User: How can a minibinder grip a helical surface that mixes oily patches with charged groups reluctant to shed their water? The target is a tetratricopeptide repeat protein from Microbulbifer.

Target: MLAENYHQKVLNEMREGSSVSPDWLAIQMNNLASAKNLNNKSDEARVLLTQAYEILSTKEQSDDGDIVLIESNLARTEELLENYERSELLYRSSLERKLKIEDARLSFIAADLAGIARMLARKNKMDEAMGFHLKAKDMYAKSLGVNSLQWQRRVKLFEAIMNTQGNNK

Starting binder: PETPEEKRARRSDTGARLLFAVDQNRTLMKAAGNKSKAIARILDEAASFARNINSLSDDQYADAKSHRFFALSQLDLELIFLDQ

Modelled complex:
Amino acid sequence: MLAENYHQKVLNEMREGSSVSPDWLAIQMNNLASAKNLNNKSDEARVLLTQAYEILSTKEQSDDGDIVLIESNLARTEELLENYERSELLYRSSLERKLKIEDARLSFIAADLAGIARMLARKNKMDEAMGFHLKAKDMYAKSLGVNSLQWQRRVKLFEAIMNTQGNNK
Amino acid sequence: PETPEEKRARRSDTGARLLFAVDQNRTLMKAAGNKSKAIARILDEAASFARNINSLSDDQYADAKSHRFFALSQLDLELIFLDQ
């Protein structure tokens, strides 16, 4: 709400400027998309992120950091829209890029692992899902801690999927 | 092939983008009343990388590239705001 209005205003100003690089525009589109996801506008967020991804993916030696940010956000957006196959592909692509970057924050890597775990659980691949979930837990333990809101929220999301799939029965 | 001058200009633009993203996140944290020290440190590290970006060798830049993820990860920051 507040964040959406702020990012929309910045994006409008960038589009009116003739000298703004495509990279700046794509990152601002990503920021607006994150705010739209919070406001239950994930269909609008997907449009923005798809455009941002296209802008960045056409550069041969683009900065992988920008692409990873877009891919992670698009993966979450597709998850919110219940497009689980595409969401998994995007989480895995983001993870692969992050693993090539030395000193990438463990919590950012762990977020993709947690996303993959959720998508595997949606596909009823519970052994694989648990494997990724436990890898994500280990990385949160080594970074933000297992009592962090970030990990606890991801635990709640994973458990909700596990309960609806009924494999505990 | 990119000339040395074109590389320096590109890295300067990258640094400016990171500083802008850091300032955006700081503004939103303040507006949300979020006082997370862990997030503040991530943003401070990204700002330091951005301010020193042209003093890095190619090897140092490749090694430090990960700092960009810290400043531009809006997804995790917005989850933190939701869970407060």
């Amino acid at each position: 709400m507040l964040a959406e209005n702020y990012h929309q205003k910045v994006l409008n100003e960038m589009r009116e400027g003739s000298s703004v690089s495509p990279d700046w525009l794509a990152i601002q589109m990503n920021n607006l998309a994150s705010a739209k996801n919070l406001n239950n506008k994930s269909d609008e967020a997907r449009v923005l992120l798809t455009q941002a991804y296209e802008i960045l993916s056409t550069k041969e030696q683009s900065d992988d950091g920008d692409i990873v940010l877009i891919e992670s956000n698009l993966a979450r957006t597709e998850e919110l829209l219940e497009n689980y196959e595409r969401s998994e592909l995007l989480y895995r692509s983001s993870l692969e890029r992050k693993l090539k970057i030395e000193d990438a924050r463990l919590s950012f890597i762990a977020a993709d692992l947690a996303g993959i775990a959720r998508m595997l659980a949606r596909k009823n691949k519970m052994d694989e899902a648990m494997g990724f979930h436990l890898k994500a837990k280990d990385m949160y333990a080594k970074s933000l801690g297992v009592n962090s809101l970030q990990w606890q929220r991801r635990v709640k999301l994973f458990e909700a999927i596990m309960n609806t799939q009924g494999n505990n029965k | 092939p990119e000339t040395p001058e074109e590389k320096r200009a590109r890295r300067s633009d990258t640094g400016a983008r990171l500083l802008f993203a850091v300032d955006q996140n700081r503004t939103l944290m303040k507006a949300a009343g979020n006082k997370s020290k862990a997030i503040a440190r991530i943003l401070d590290e990204a700002a330091s990388f951005a301010r020193n970006i042209n003093s890095l060798s190619d090897d140092q830049y490749a090694d430090a590239k990960s700092h960009r993820f810290f400043a531009l990860s809006q997804l995790d920051l917005e989850l933190i705001f939701l869970d407060q």

Expert: It has to match both shape and polarity. Every structure and effect on binding here is computed, not measured. The starting binder, our first template, has no reliably predicted placement.

User: Is Ala38→Glu an upgrade?

Expert: Yes, a predicted upgrade, and it becomes the template. A pose emerges with Glu38, in binder helix 2, against target Leu149, perhaps because glutamate reaches farther than alanine.

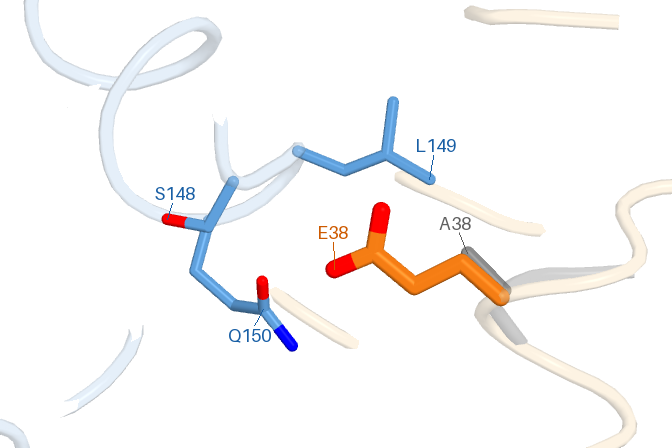
Ala38→Glu near target Leu149, with the old side chain gray, the new one orange and target residues blue. Only one of the repeated predictions is pictured each time, with dashes for its possible hydrogen bonds; the text goes by what most predictions agree on, which may be fewer bonds.

User: Is Leu75→Asp likely to reinforce the interaction?

Expert: No, it likely undermines it badly. Leu75, in binder helix 4, rests against target Arg154; with aspartate, no dependable pose remains. The contacts don't explain why an acid fails beside arginine.

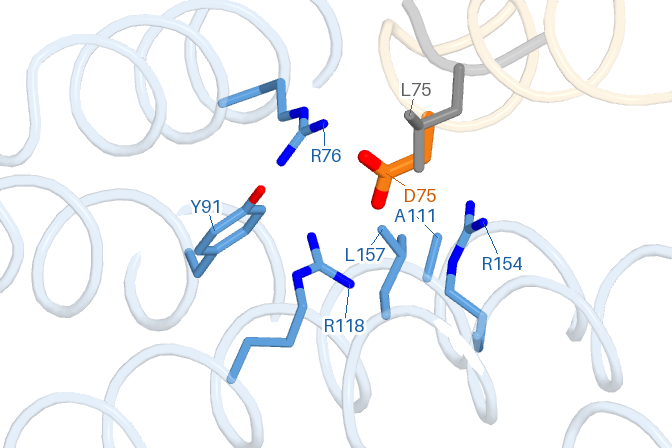
Leu75→Asp near target Arg76, Arg118 and Arg154.

User: Does Asp76→Ser hurt binding?

Expert: Yes, severely, in the prediction. Binder Asp76 forms a salt bridge with target Arg154, which neutral serine cannot do. The placement becomes uncertain, suggesting this pose depends on that pairing.

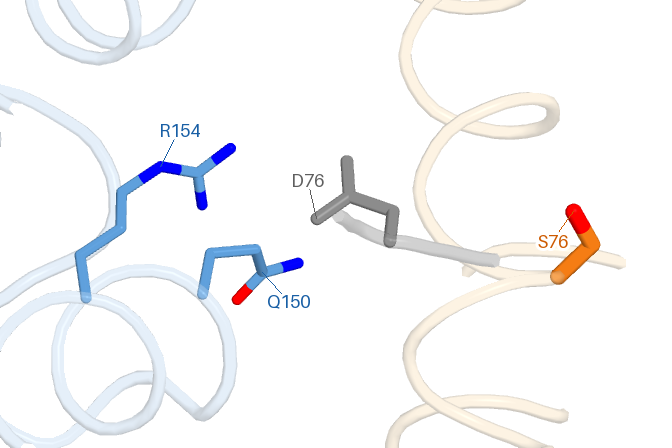
Asp76→Ser near target Gln150 and Arg154.

User: How does Ser66→Asp/Phe69→Tyr/Leu72→Asn/Leu75→Asp rate?

Expert: It is predicted to help, and becomes the template. The pose shifts, and binder Asp75 now pairs with target Arg154. In binder helix 3, Asp66 leans on target Arg105 and hydrogen-bonds to target Ser107, where serine only grazed the arginine. Binder Tyr69 loses phenylalanine's packing, and position 72 stays peripheral. Leu75→Asp fails alone, so context evidently matters.

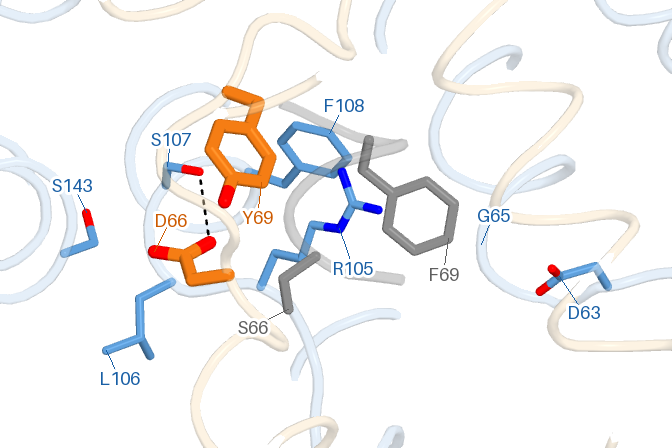
Ser66→Asp/Phe69→Tyr near target Arg105, Ser107 and Phe108.

User: Is Asp13→Arg/Glu38→Pro/Arg68→Tyr/Ala71→Ile favourable?

Expert: No, it is predicted to be unfavourable. Binder Arg13 trades a hydrogen bond to target Trp24 for a salt bridge with target Asp63. As the pose shifts, the other three positions release target Leu149, Leu144 and Phe108. Proline may also distort binder helix 2.

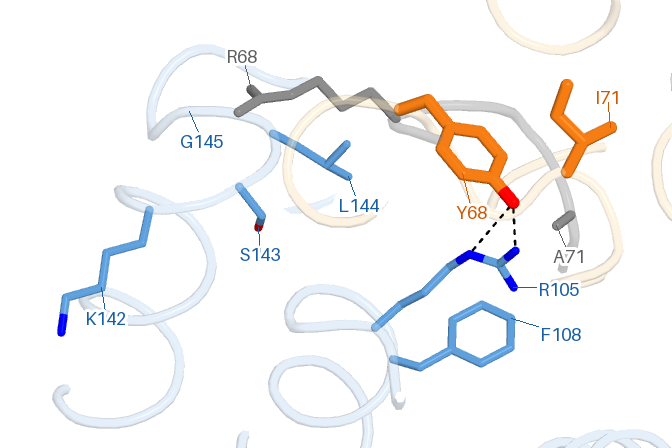
Arg68→Tyr/Ala71→Ile near target Arg105, Phe108 and Leu144.

User: Does Asp66→Asn/Glu78→Trp/Phe81→Glu/Leu82→Glu upgrade the template?

Expert: No, it's a steep predicted downgrade, without a reliable pose. Binder Glu78 can no longer pair with target Arg76 and Arg153, and charges replace binder Phe81 and Leu82, which cover oily target Leu38. Either could be costly.

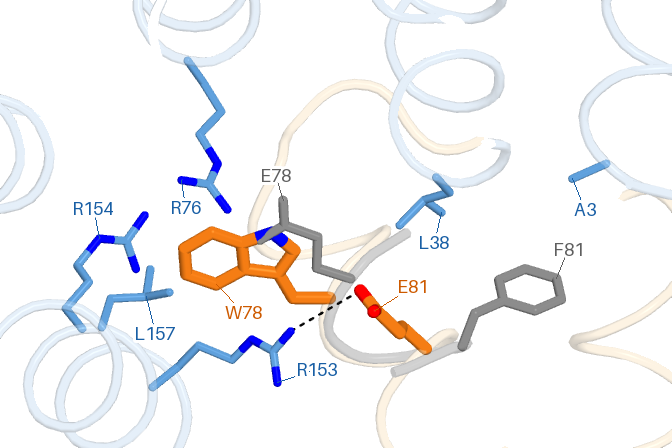
Glu78→Trp/Phe81→Glu near target Leu38, Arg76 and Arg153.

User: Would Glu78→Ser alone reinforce the interaction?

Expert: No, it likely weakens it greatly. Serine has neither the charge nor the reach to bridge target Arg76 and Arg153, and the pose becomes uncertain. This single mutation points to binder Glu78 as an anchor.

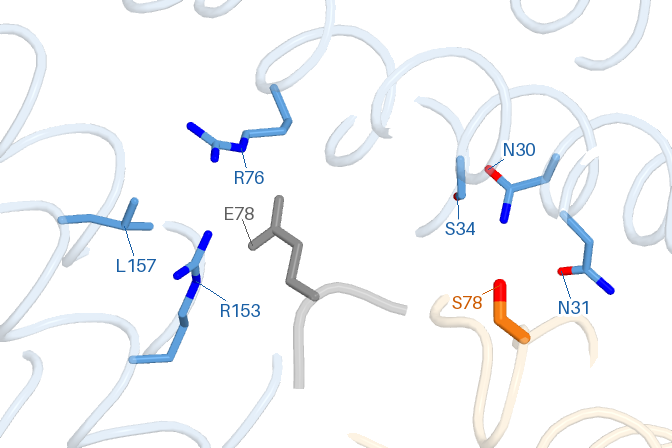
Glu78→Ser near target Arg76 and Arg153.

User: Does Ile39→Lys/Phe70→His/Glu78→Arg/Leu82→Phe hurt?

Expert: Yes, predicted binding suffers heavily, with no convincing placement. Binder Arg78 would plausibly repel the arginines that glutamate attracts, while lysine replaces the binder's Ile39 against oily target Leu149. Their separate costs are unknown.

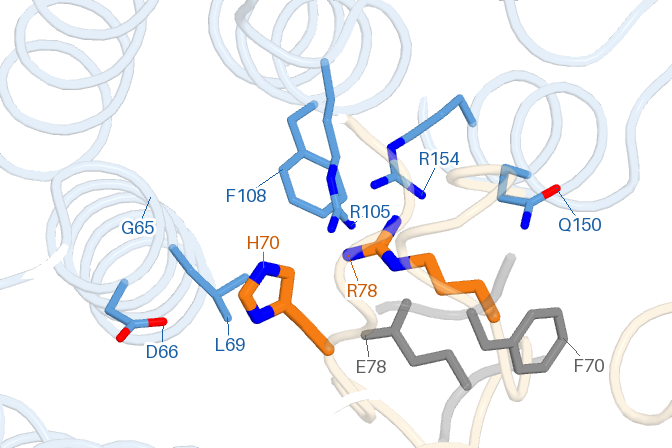
Glu78→Arg/Phe70→His, with target Phe108, Gln150 and Arg154.

User: Rate Leu28→Glu/Asp66→Leu/Ala71→Leu/Asp75→Phe.

Expert: It is expected to hurt badly, and no clear pose survives. The mutations remove the binder's polar links to target Ser107 and Arg154, add bulk beside target Phe108, and put a charge where leucine meets target Ala3 and Tyr6. None can be singled out.

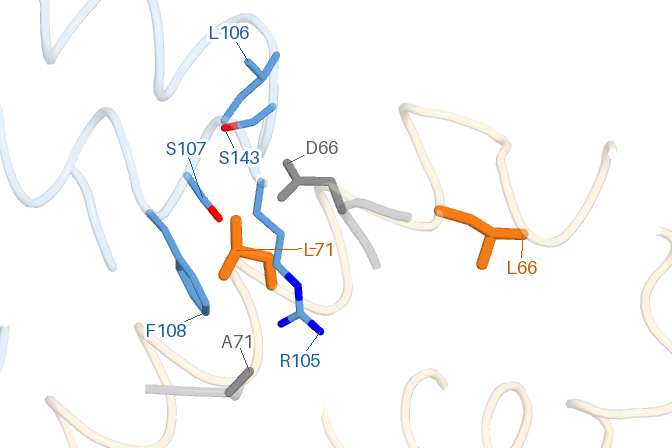
Asp66→Leu/Ala71→Leu near target Arg105, Ser107 and Phe108.

User: Is Ile39→Leu/Ala62→Leu/Arg68→Phe/Asp76→Phe a favourable change?

Expert: Yes, strongly favourable in the prediction, and it becomes the template. Binder Leu62 reaches target Asp103, which alanine misses, and binder Phe68 lies on target Ile27, whereas arginine lay on target Leu144. Binder Leu39 keeps target Leu149, and position 76 now makes no lasting contact with either side chain. Binder Asp59 also gains a salt bridge to target Arg105. Better nonpolar packing may contribute, but the credit is shared.

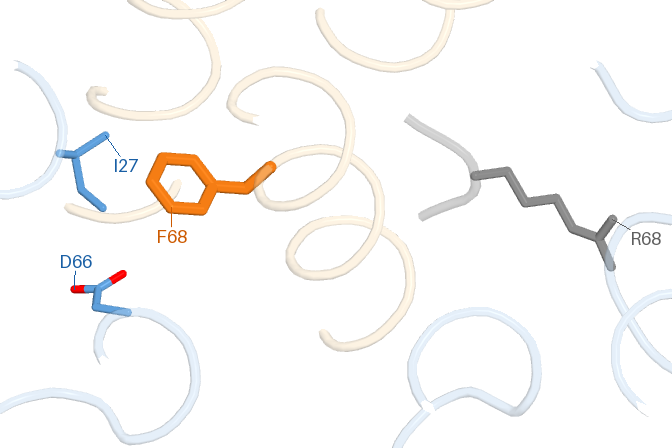
Arg68→Phe near target Ile27 and Asp66.

User: Is Arg17→Val an upgrade?

Expert: No, a predicted downgrade. In binder helix 1, Arg17 lies on target Trp24 and pairs with target Asp66. Valine keeps the tryptophan and adds target Ile27, but that apparently cannot repay the lost salt bridge.

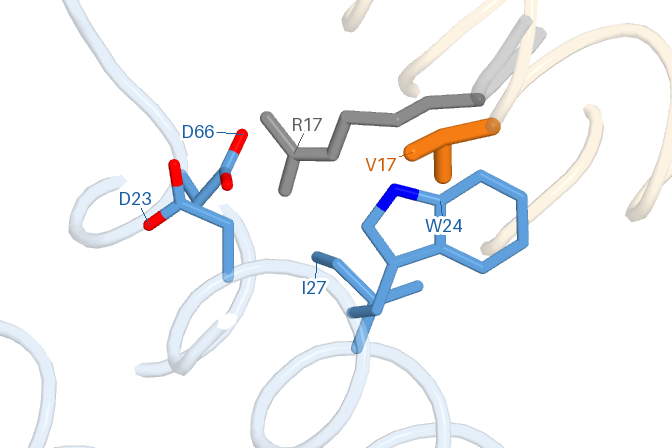
Arg17→Val near target Trp24, Ile27 and Asp66.

User: Should Asp75→Tyr reinforce the interaction?

Expert: No, it likely leaves it as is, so the template stays. Tyrosine gives up the salt bridge to target Arg154 but packs against target Arg76, Arg154 and Leu157 and hydrogen-bonds to target Arg118, seemingly an even trade.

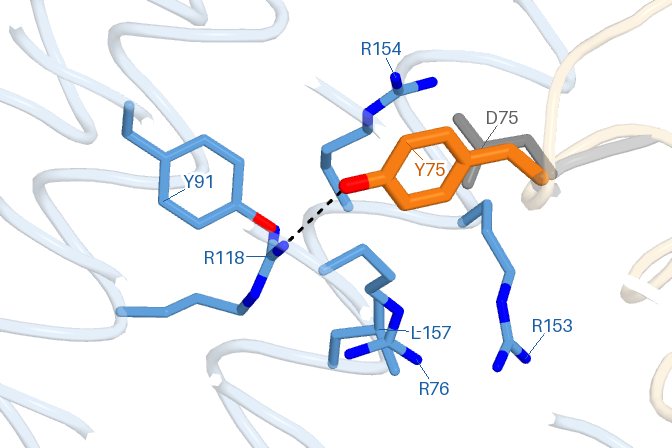
Asp75→Tyr near target Arg76, Arg118, Arg154 and Leu157.

User: Does Leu62→Glu/Tyr69→Asp/Phe70→Leu/Gln74→Asn hurt?

Expert: Yes, predicted binding falls sharply. Binder Glu62 leaves target Asp103, perhaps repelled, and binder Leu70 only brushes target Gln150. The shorter binder Asn74 abandons target Ser34 and Asn37 for other partners. Binder Asp69 gains a salt bridge to target Arg105, but binder Asp59 and Asp63 lose theirs.

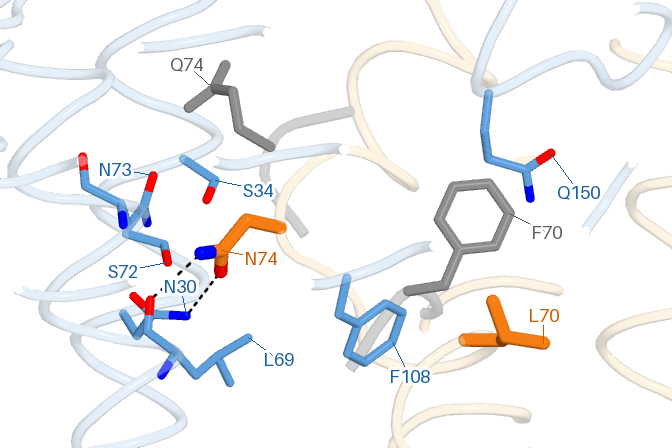
Gln74→Asn/Phe70→Leu near target Asn30, Ser34 and Gln150.

User: How would you rate Ala16→Leu?

Expert: Neutral in the prediction, so alanine stays. Both side chains touch target Trp24, and the extra bulk finds no new partner.

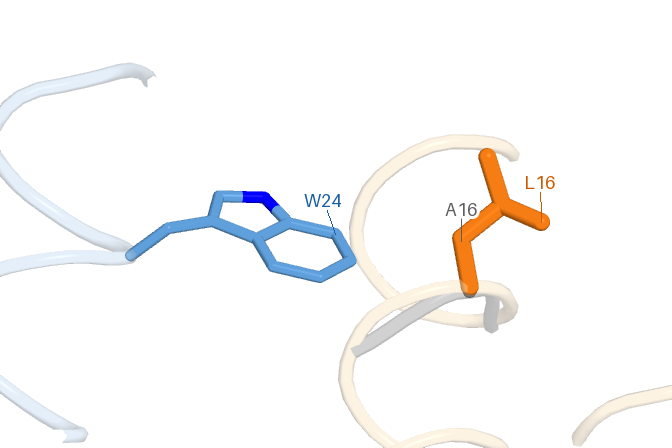
Ala16→Leu beside target Trp24.

User: Is Asp13→Tyr/Gln24→Trp/Asp63→Gln/Lys65→Tyr favourable?

Expert: No, it is predicted to be very unfavourable. The new aromatics all find contacts, but binder Gln24's hydrogen bonds to target Gln28 and Asn31 disappear. So do the salt bridges from binder Asp63 to target Arg105 and binder Lys65 to target Asp63. Added bulk seems a poor substitute for these pairings.

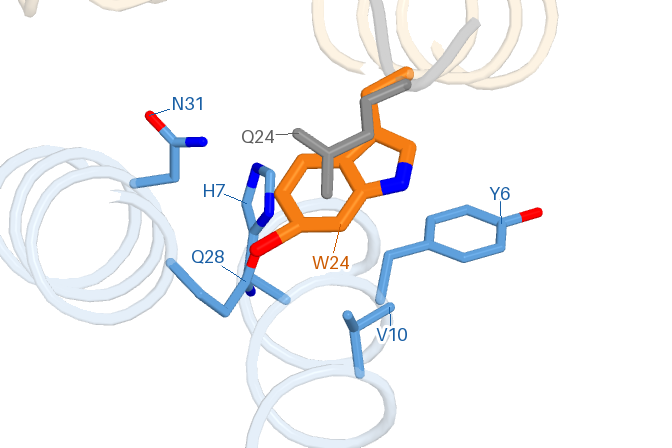
Gln24→Trp near target His7, Val10, Gln28 and Asn31.

User: Is Leu28→Tyr an upgrade?

Expert: No, a large predicted downgrade. Binder Leu28 nestles against target Ala3, Tyr6 and His7. Tyrosine ends up by target Asp23, Trp24 and Ile27 in a different pose, suggesting the original niche cannot accommodate it.

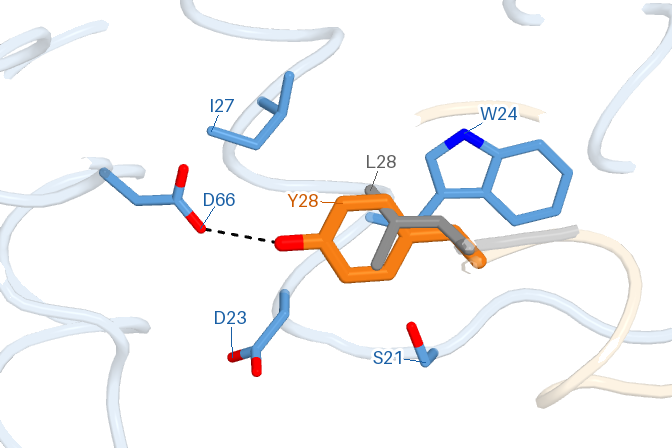
Leu28→Tyr near target Asp23, Trp24, Ile27 and Asp66.

User: Is Asp59→Asn likely to reinforce the interaction?

Expert: No, it is likely unchanged, and aspartate stays. Asparagine keeps the backbone hydrogen bond with target Arg105 and replaces the salt bridge with another hydrogen bond, so this charge appears dispensable.

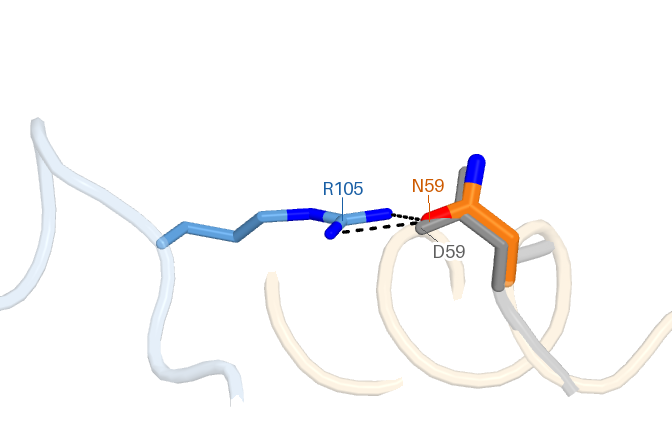
Asp59→Asn beside target Arg105.

User: Does Lys65→Leu/Leu77→Ile/Glu78→Ser/Leu82→Tyr hurt?

Expert: Yes, the predicted loss is large, and the pose shifts. Binder positions 65 and 78 lose their salt bridges, and binder Ile77 leaves leucine's seat among target Ala3, Ser34, Ala35 and Leu38. Binder Tyr82 still touches target Leu38. Glu78→Ser, damaging alone earlier, probably contributes.

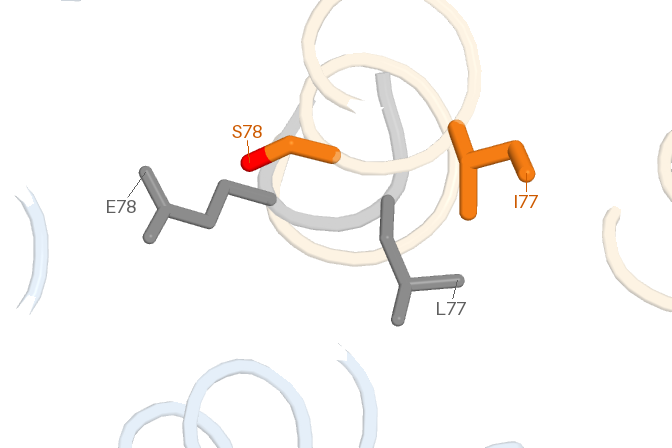
Leu77→Ile/Glu78→Ser, with no target residue close enough to be drawn.

User: Which design is best overall, and what does this target want?

Expert: The best carries Ala38→Glu/Ile39→Leu/Ala62→Leu/Ser66→Asp/Arg68→Phe/Phe69→Tyr/Leu72→Asn/Leu75→Asp/Asp76→Phe. It is predicted to bind far better than the start, with a confidently modelled interface.

Final binder: PETPEEKRARRSDTGARLLFAVDQNRTLMKAAGNKSKELARILDEAASFARNINSLSDDQYLDAKDHFYFANSQDFLELIFLDQ

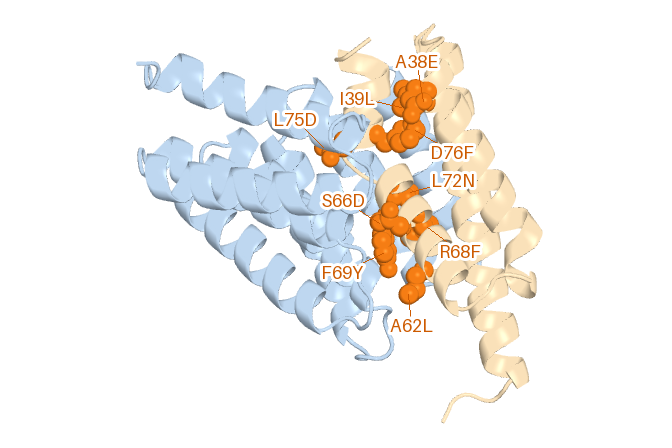
The final complex, with the target pale blue, the binder pale orange and side chains that differ from the start as orange spheres.

The predictions favor charge pairs set among fitted nonpolar contacts. Single mutations best support three binder residues: acidic Glu78 between target Arg76 and Arg153, basic Arg17 by target Trp24 and Asp66, and aliphatic Leu28 against target Ala3, Tyr6 and His7. Binder Glu38, by target Leu149, also improves on alanine.

With less direct evidence, they favor the binder's hydrophobic Leu77, Phe81 and Leu82 around target Leu38, its Phe68 on target Ile27, and its Gln24 and Gln74 as hydrogen-bonding partners. Target Arg105 suits polar or acidic neighbours at binder positions 59 and 63. There is latitude at binder positions 16 (alanine or leucine), 59 (aspartate or asparagine) and 75 (aspartate or tyrosine).

They disfavor removing the charge at binder position 17 or 78, enlarging position 28 to tyrosine and, more tentatively, putting charges against the target's oily patches.